# Minibinder edits against a putative gamma-glutamylcyclotransferase

The target is a putative gamma-glutamylcyclotransferase from Bacteroidota.

Target sequence: MHFLFAYGSLLDPVIQEKLFKRTLTSEAKAVLLNWEKFTHEEYPFISPKKGSQVQGEILVLADKELGIADQWEEVPKSYQREKLEVKLTDGSQLKVWVYIKKPGN

Starting binder sequence: MPSSLSLDYLIDYLMIFLMYGGFDNESFLEAVAEAARERRESEEEREAAEQFFRELKGMSRRELKRLLHSLLRQYYRSDYYRRYSQ

Backbone model:
Amino acid sequence: MHFLFAYGSLLDPVIQEKLFKRTLTSEAKAVLLNWEKFTHEEYPFISPKKGSQVQGEILVLADKELGIADQWEEVPKSYQREKLEVKLTDGSQLKVWVYIKKPGN
Amino acid sequence: MPSSLSLDYLIDYLMIFLMYGGFDNESFLEAVAEAARERRESEEEREAAEQFFRELKGMSRRELKRLLHSLLRQYYRSDYYRRYSQ
């Protein structure tokens, strides 16, 4: 099982249903500290910025589903997947997968 | 946009197109065939879907994502989509 911090299209239940043939359960709400989300595009992307934060949700994916998500995000061409630490609503921290848009895409 | 296909149908096929980079690879054709079987696609619907793919072929990836965003917005405004209220 893989934990993914989602902040964009993978949170959309229609997209989830069509990609994974199921709606994914949000395990928890979480915050990615020192990143900023740009929402003026049709689909958001994030980049590092001290003092900012990105709100998102933790999704749990099987091995095959993580591969599907990689393909959806066009990894490695458009996005890369990195392990980053996020803060949960109870104050605890969790190291999770995060999709980061590559520069120039 | 083919008027004989529902929004759900168009979204499904657009996502397959985005996933597999277009229309000439074996994975794309297999995904389309599977979706067609699941929907019990009629001959008329298949022809409409083929026309839709021809329209997509001339679009950039940014334009395709824009179209998907637009179709999803329309889908969520539809009276039959109950999932956004759950």

All structures and binding effects here are computed estimates that await experimental testing.

## The surface around target Val14, Ile15 and Trp72

Step 1 applies E38M/L72Q to the starting design. Binder Glu38, on helix 2, has no lasting target contact, while Leu72, on helix 4, rests against target Val14 and Ile15. Predicted affinity falls sharply, and the edits are dropped. No reliable binding pose emerges, plausibly because polar glutamine suits that hydrophobic patch poorly, although the edits are not tested separately.

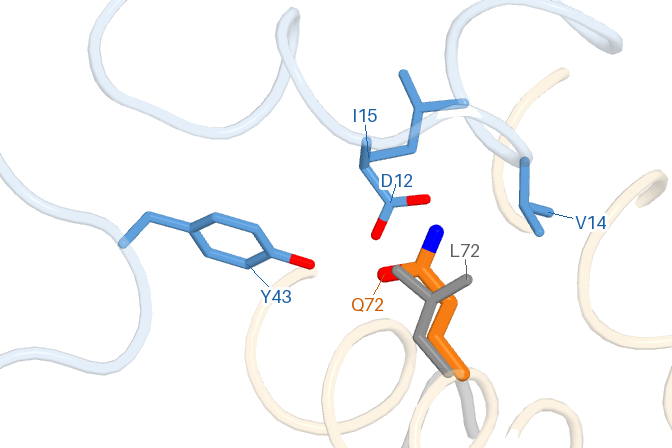
L72Q laid onto the earlier pose, with the old side chain gray, the new one orange, and target Asp12, Val14, Ile15 and Tyr43 blue. These views use one predicted model apiece and draw its polar contacts as dashes; the description keeps to bonds found in a majority of the models.

Step 2 is L18M/Y75E. Binder Leu18, on helix 1, touches target Trp72, and binder Tyr75, on helix 4, touches target Val14. The variant scores about level with the start and is not kept. Binder Met18 still meets target Trp72, but Glu75 finds no steady partner. The pose shifts, separating binder Asp12 from target Lys18 and binder Tyr76 from target Asp12.

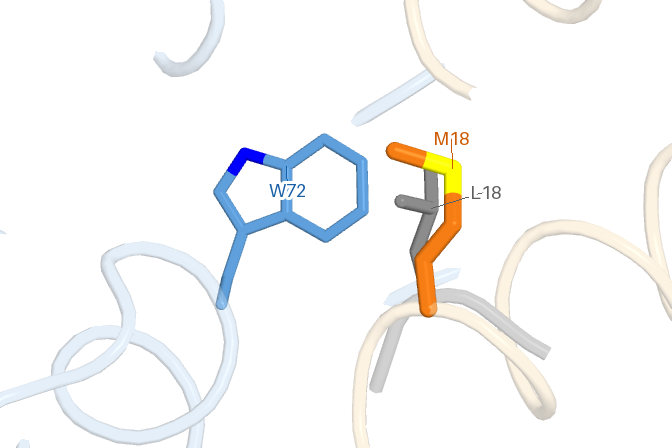
L18M beside target Trp72.

Step 3 tries M15F/L68Y. Binder Met15, on helix 1, nestles among target Ile15, Lys18, Leu19 and Trp72, while binder Leu68 meets the same tryptophan from helix 4. The variant is far inferior by the score. It cannot be placed with confidence, suggesting that at least one site lacks room for a rigid aromatic ring.

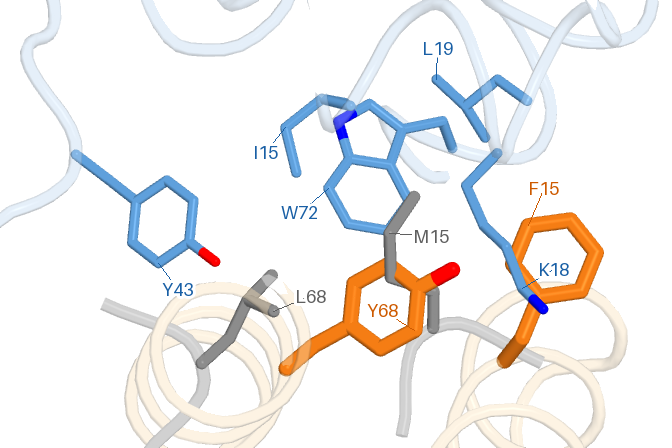
M15F/L68Y among target Ile15, Lys18, Leu19, Tyr43 and Trp72.

Step 4, M15I/K65F, changes the same methionine along with binder Lys65, which lies against target Tyr43 from helix 4. The modelled interface improves, and this becomes the best design so far. Binder Ile15 keeps the methionine's partners, and Phe65 reaches target Trp72. A less flexible aliphatic side chain and added aromatic packing could each help, but their effects are not separated.

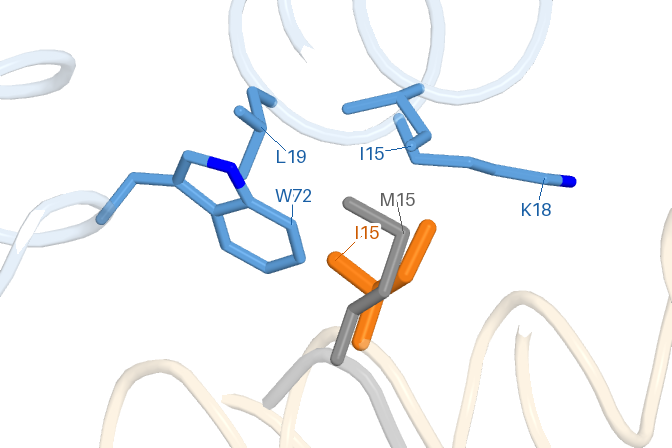
M15I with target Ile15, Lys18, Leu19 and Trp72.

Step 5 adds H69F/L72N to that design. On helix 4, binder His69 touches target Glu42 and hydrogen-bonds to its backbone, while binder Leu72 covers target Val14 and Ile15. The predicted effect is strongly negative, with no dependable pose. Phenylalanine cannot make that hydrogen bond, and asparagine brings an amide to a nonpolar surface, so either could be responsible.

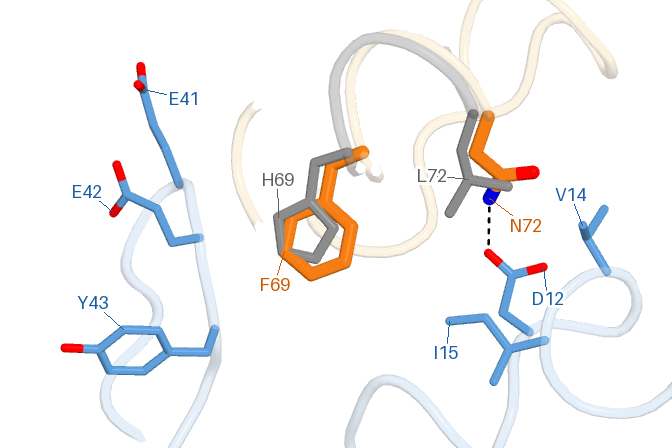
H69F/L72N near target Val14, Ile15, Glu42 and Tyr43.

Step 6 makes L18R/M19Q on helix 1. Both original residues touch target Trp72, and binder Met19 also contacts target Leu19 and Gln71, with a backbone hydrogen bond to the latter. The variant scores far below the best design so far. Its placement is uncertain, probably because charged and polar groups replace the hydrophobic cover around the tryptophan.

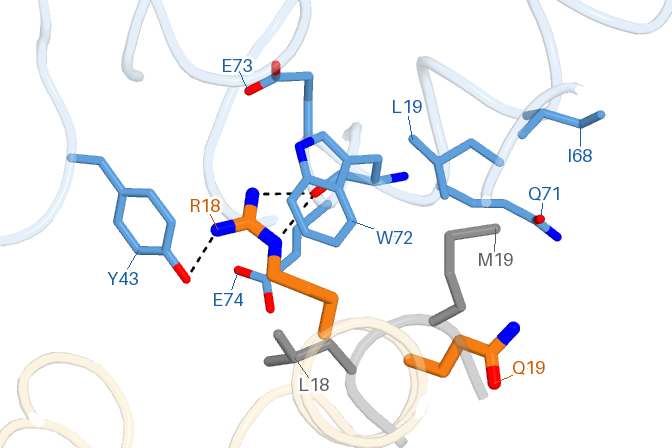
L18R/M19Q near target Leu19, Gln71 and Trp72.

Step 7 is I15K/Y75L. Binder Ile15 sits among target Ile15, Lys18, Leu19 and Trp72, and binder Tyr75 leans on target Val14. Predicted affinity falls steeply, and no convincing complex forms. A positive charge in a largely hydrophobic site beside target Lys18 is the likelier cause, though Y75L may contribute.

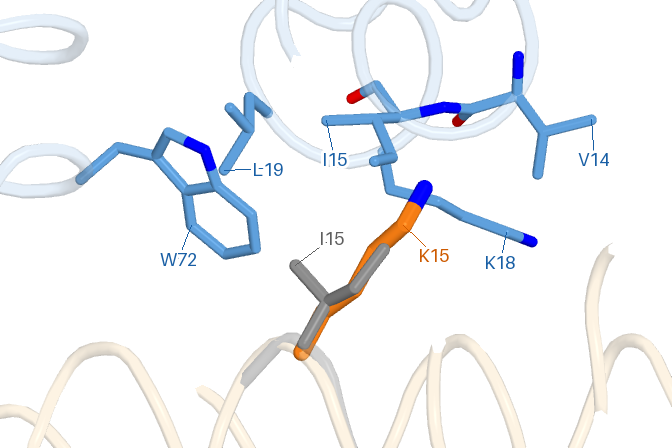
I15K laid onto the earlier pose, with target Ile15, Lys18, Leu19 and Trp72.

## The flanks at target Tyr43 and Lys18

Step 8 tries F23D/F65R. Binder Phe23 lies in a loop with no regular target partner, and Phe65 touches target Trp72. The predicted effect is about neutral, so the step 4 design stays. Binder Asp23 remains unengaged, Arg65 lies against target Tyr43, and binder Arg62 gains a salt bridge to target Glu41. These contacts may offset the lost tryptophan packing.

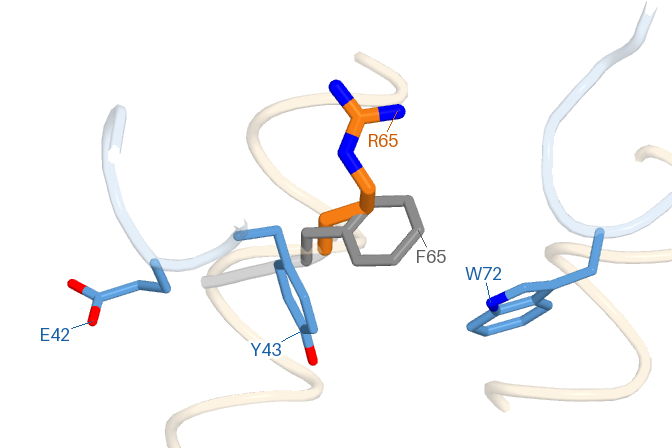
F65R with target Glu42, Tyr43 and Trp72.

Step 9 makes D12S/A35E. Binder Asp12, on helix 1, rests against target Lys18, while binder Ala35, on helix 2, has no stable contact. Predicted affinity rises, and both edits join the best design so far. Binder Ser12 keeps the packing and adds a hydrogen bond to target Lys18, and binder Glu35 just grazes target Lys21. The gain could reflect that bond, a loose charge attraction, or both.

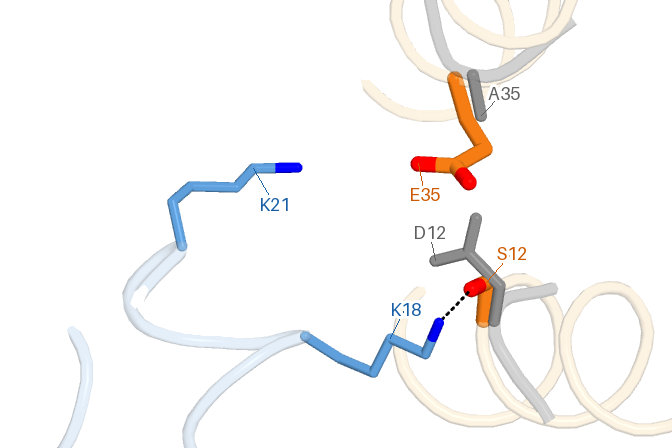
D12S/A35E with target Lys18 and Lys21.

## The hydrophobic stretch from target Val14 to Trp72

Step 10 is R61L/L72Y, both on helix 4. Binder Arg61 lies against target Glu74 in a salt bridge, and binder Leu72 contacts target Val14 and Ile15. The modelled interface deteriorates badly, leaving no trustworthy pose. Tyrosine may be too bulky for the leucine's site, and removing the charge pair may add to the cost.

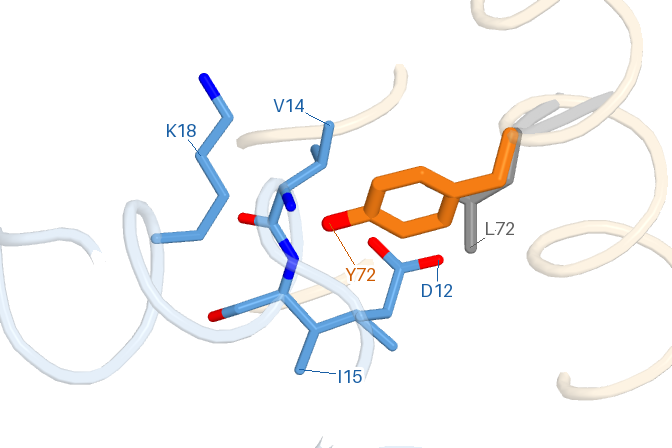
L72Y laid onto the earlier pose, with target Asp12, Val14, Ile15 and Lys18.

Step 11, L72T/Y76V, changes that leucine together with binder Tyr76, which touches target Asp12 and Val14 and hydrogen-bonds to the aspartate and the valine's backbone. Predicted affinity is about unchanged, and neither edit is kept. Binder Thr72 still touches target Val14, while Val76 only brushes it.

Elsewhere, binder Asp8 gains a backbone hydrogen bond to target Lys18, and binder Ile11 and Leu18 reach target Val14 and Pro76, respectively. Binder Ile15 loses target Leu19, and binder Arg61 loses target Glu74. Threonine's methyl group may preserve enough packing for these exchanges to balance.

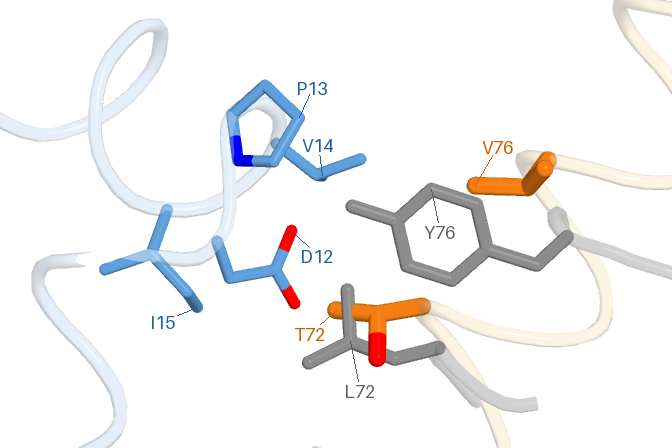
L72T/Y76V with target Asp12, Pro13, Val14 and Ile15.

Step 12 tries I11H/L18Y on helix 1, where binder Ile11 touches target Lys18 and binder Leu18 touches target Trp72. By the score, the variant is greatly inferior, and its pose is unresolved. Tyrosine may crowd the tryptophan, or histidine may fit poorly along the lysine's hydrocarbon stem.

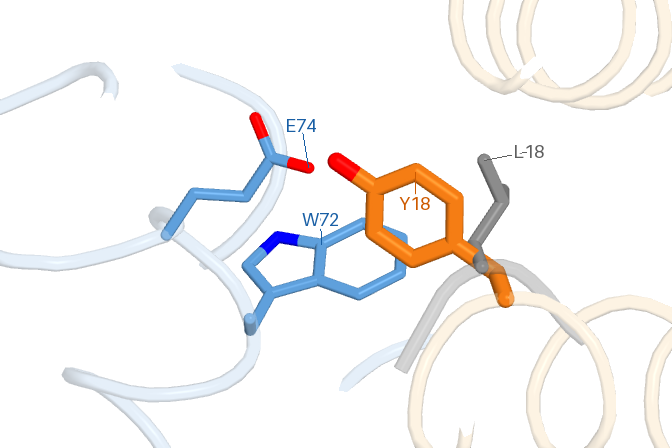
L18Y near target Trp72 and Glu74.

## Binder helix 4 beside target Glu42, Tyr43 and Trp72

Step 13 makes F65I/L68W. In the best design so far, binder Phe65 spans target Tyr43 and Trp72, and binder Leu68 touches the latter. The predicted effect is heavily negative. Binder Ile65 keeps only target Tyr43, while binder Trp68 spreads over target Ser9, Ile15, Tyr43 and Trp72.

Binder Glu38 gains a salt bridge to target Lys21, and binder Arg61 trades packing against target Glu74 for a hydrogen bond to the backbone of target Pro76. Binder Ile15, however, loses target Ile15 and Leu19. The large ring may wedge helix 1 out of position, at a cost its own contacts cannot repay.

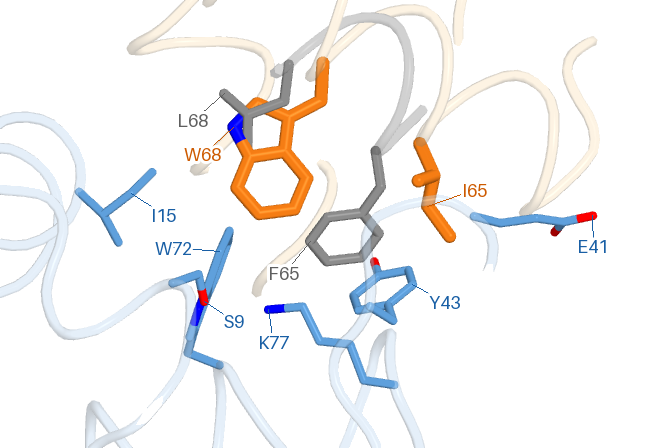
F65I/L68W with target Ser9, Ile15, Tyr43 and Trp72.

Step 14 is R62E/F65L. Binder Arg62 touches target Glu41, and binder Phe65 touches target Tyr43 and Trp72. The variant scores roughly even with the best design so far and is set aside. Both new side chains rest against target Tyr43. The contacts do not explain why reversing a charge near a glutamate brings no net penalty.

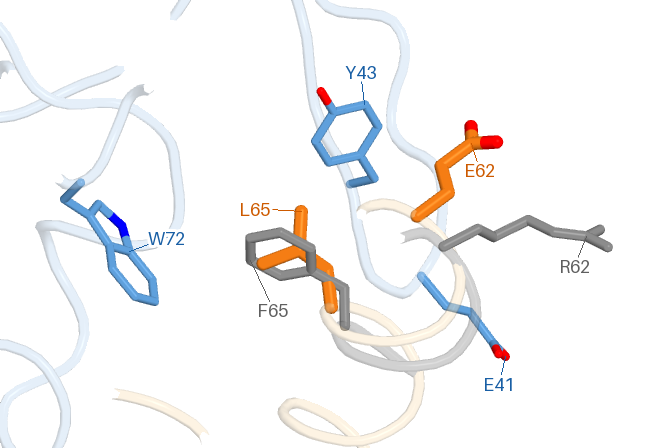
R62E/F65L with target Glu41, Tyr43 and Trp72.

Step 15, R61Y/F65W, replaces the same phenylalanine and binder Arg61, the salt-bridge partner of target Glu74. Predicted affinity holds about steady, so the step 9 design stays. Binder Tyr61 meets target Val75 and Pro76, binder Trp65 meets target Ser9 and Trp72, and binder Glu38 pairs with target Lys21. Together these may compensate for the lost salt bridge.

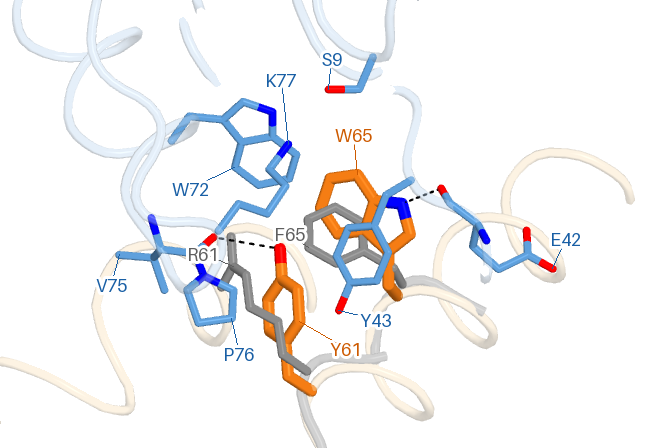
R61Y/F65W with target Ser9, Trp72, Val75 and Pro76.

Step 16 tries L18M/H69R. Binder Leu18 touches target Trp72, and binder His69 lies against target Glu42, hydrogen-bonded to its backbone. The variant is superior by the score, and both edits are kept. Binder Met18 retains the tryptophan contact, and Arg69 retains the hydrogen bond without the packing. Arginine's charge may suit this acidic loop, but methionine could also help, since its neutral result in step 2 comes paired with Y75E.

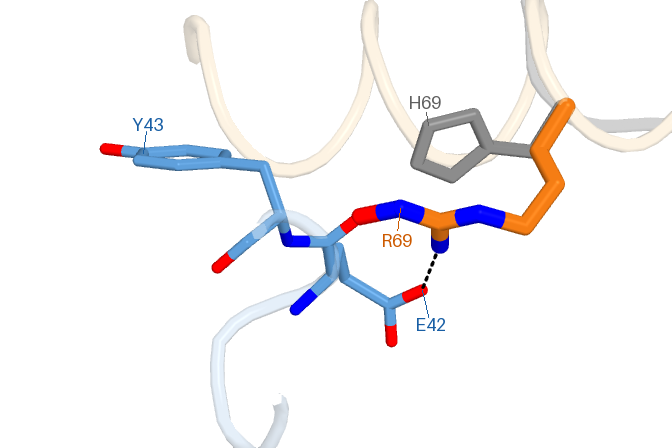
H69R beside target Glu42 and Tyr43.

## The whole interface

The best design overall carries D12S/M15I/L18M/A35E/K65F/H69R. It scores far above the start, and its interface is predicted with confidence.

Final binder sequence: MPSSLSLDYLISYLIIFMMYGGFDNESFLEAVAEEARERRESEEEREAAEQFFRELKGMSRRELFRLLRSLLRQYYRSDYYRRYSQ

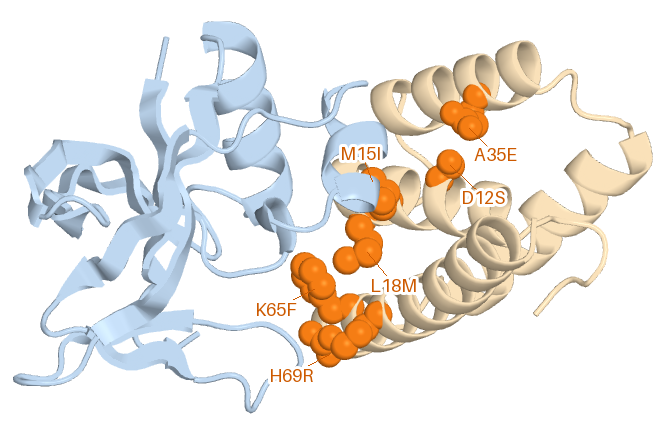
The final complex, with the target pale blue, the binder pale orange, and side chains that differ from the start as orange spheres.

The predictions favor an aliphatic core on binder helices 1 and 4. Binder Ile15, Met18, Met19 and Leu68 surround target Trp72, while binder Leu72 covers target Val14 and Ile15. Around this core, they favor binder Ile11 and hydrogen-bonding Ser12 against target Lys18, with binder Asp8 as its charge partner and Glu35 near target Lys21. Binder arginines 61, 62, 66 and 69 complement the acidic loops bearing target Glu41, Glu42 and Glu74. Binder position 65 accepts phenylalanine, tryptophan, leucine or arginine, and the tyrosines at 75 and 76 appear replaceable.

Because every edit comes in a pair, individual preferences remain inferences. With that limit, the predictions argue against aromatic rings at binder positions 15, 18, 68 and 72, positive charges at 15 and 18, and amides at 19 and 72, although small threonine is tolerated at 72. They favor moderately sized hydrophobic side chains at the center, with charges and hydrogen bonds around the rim.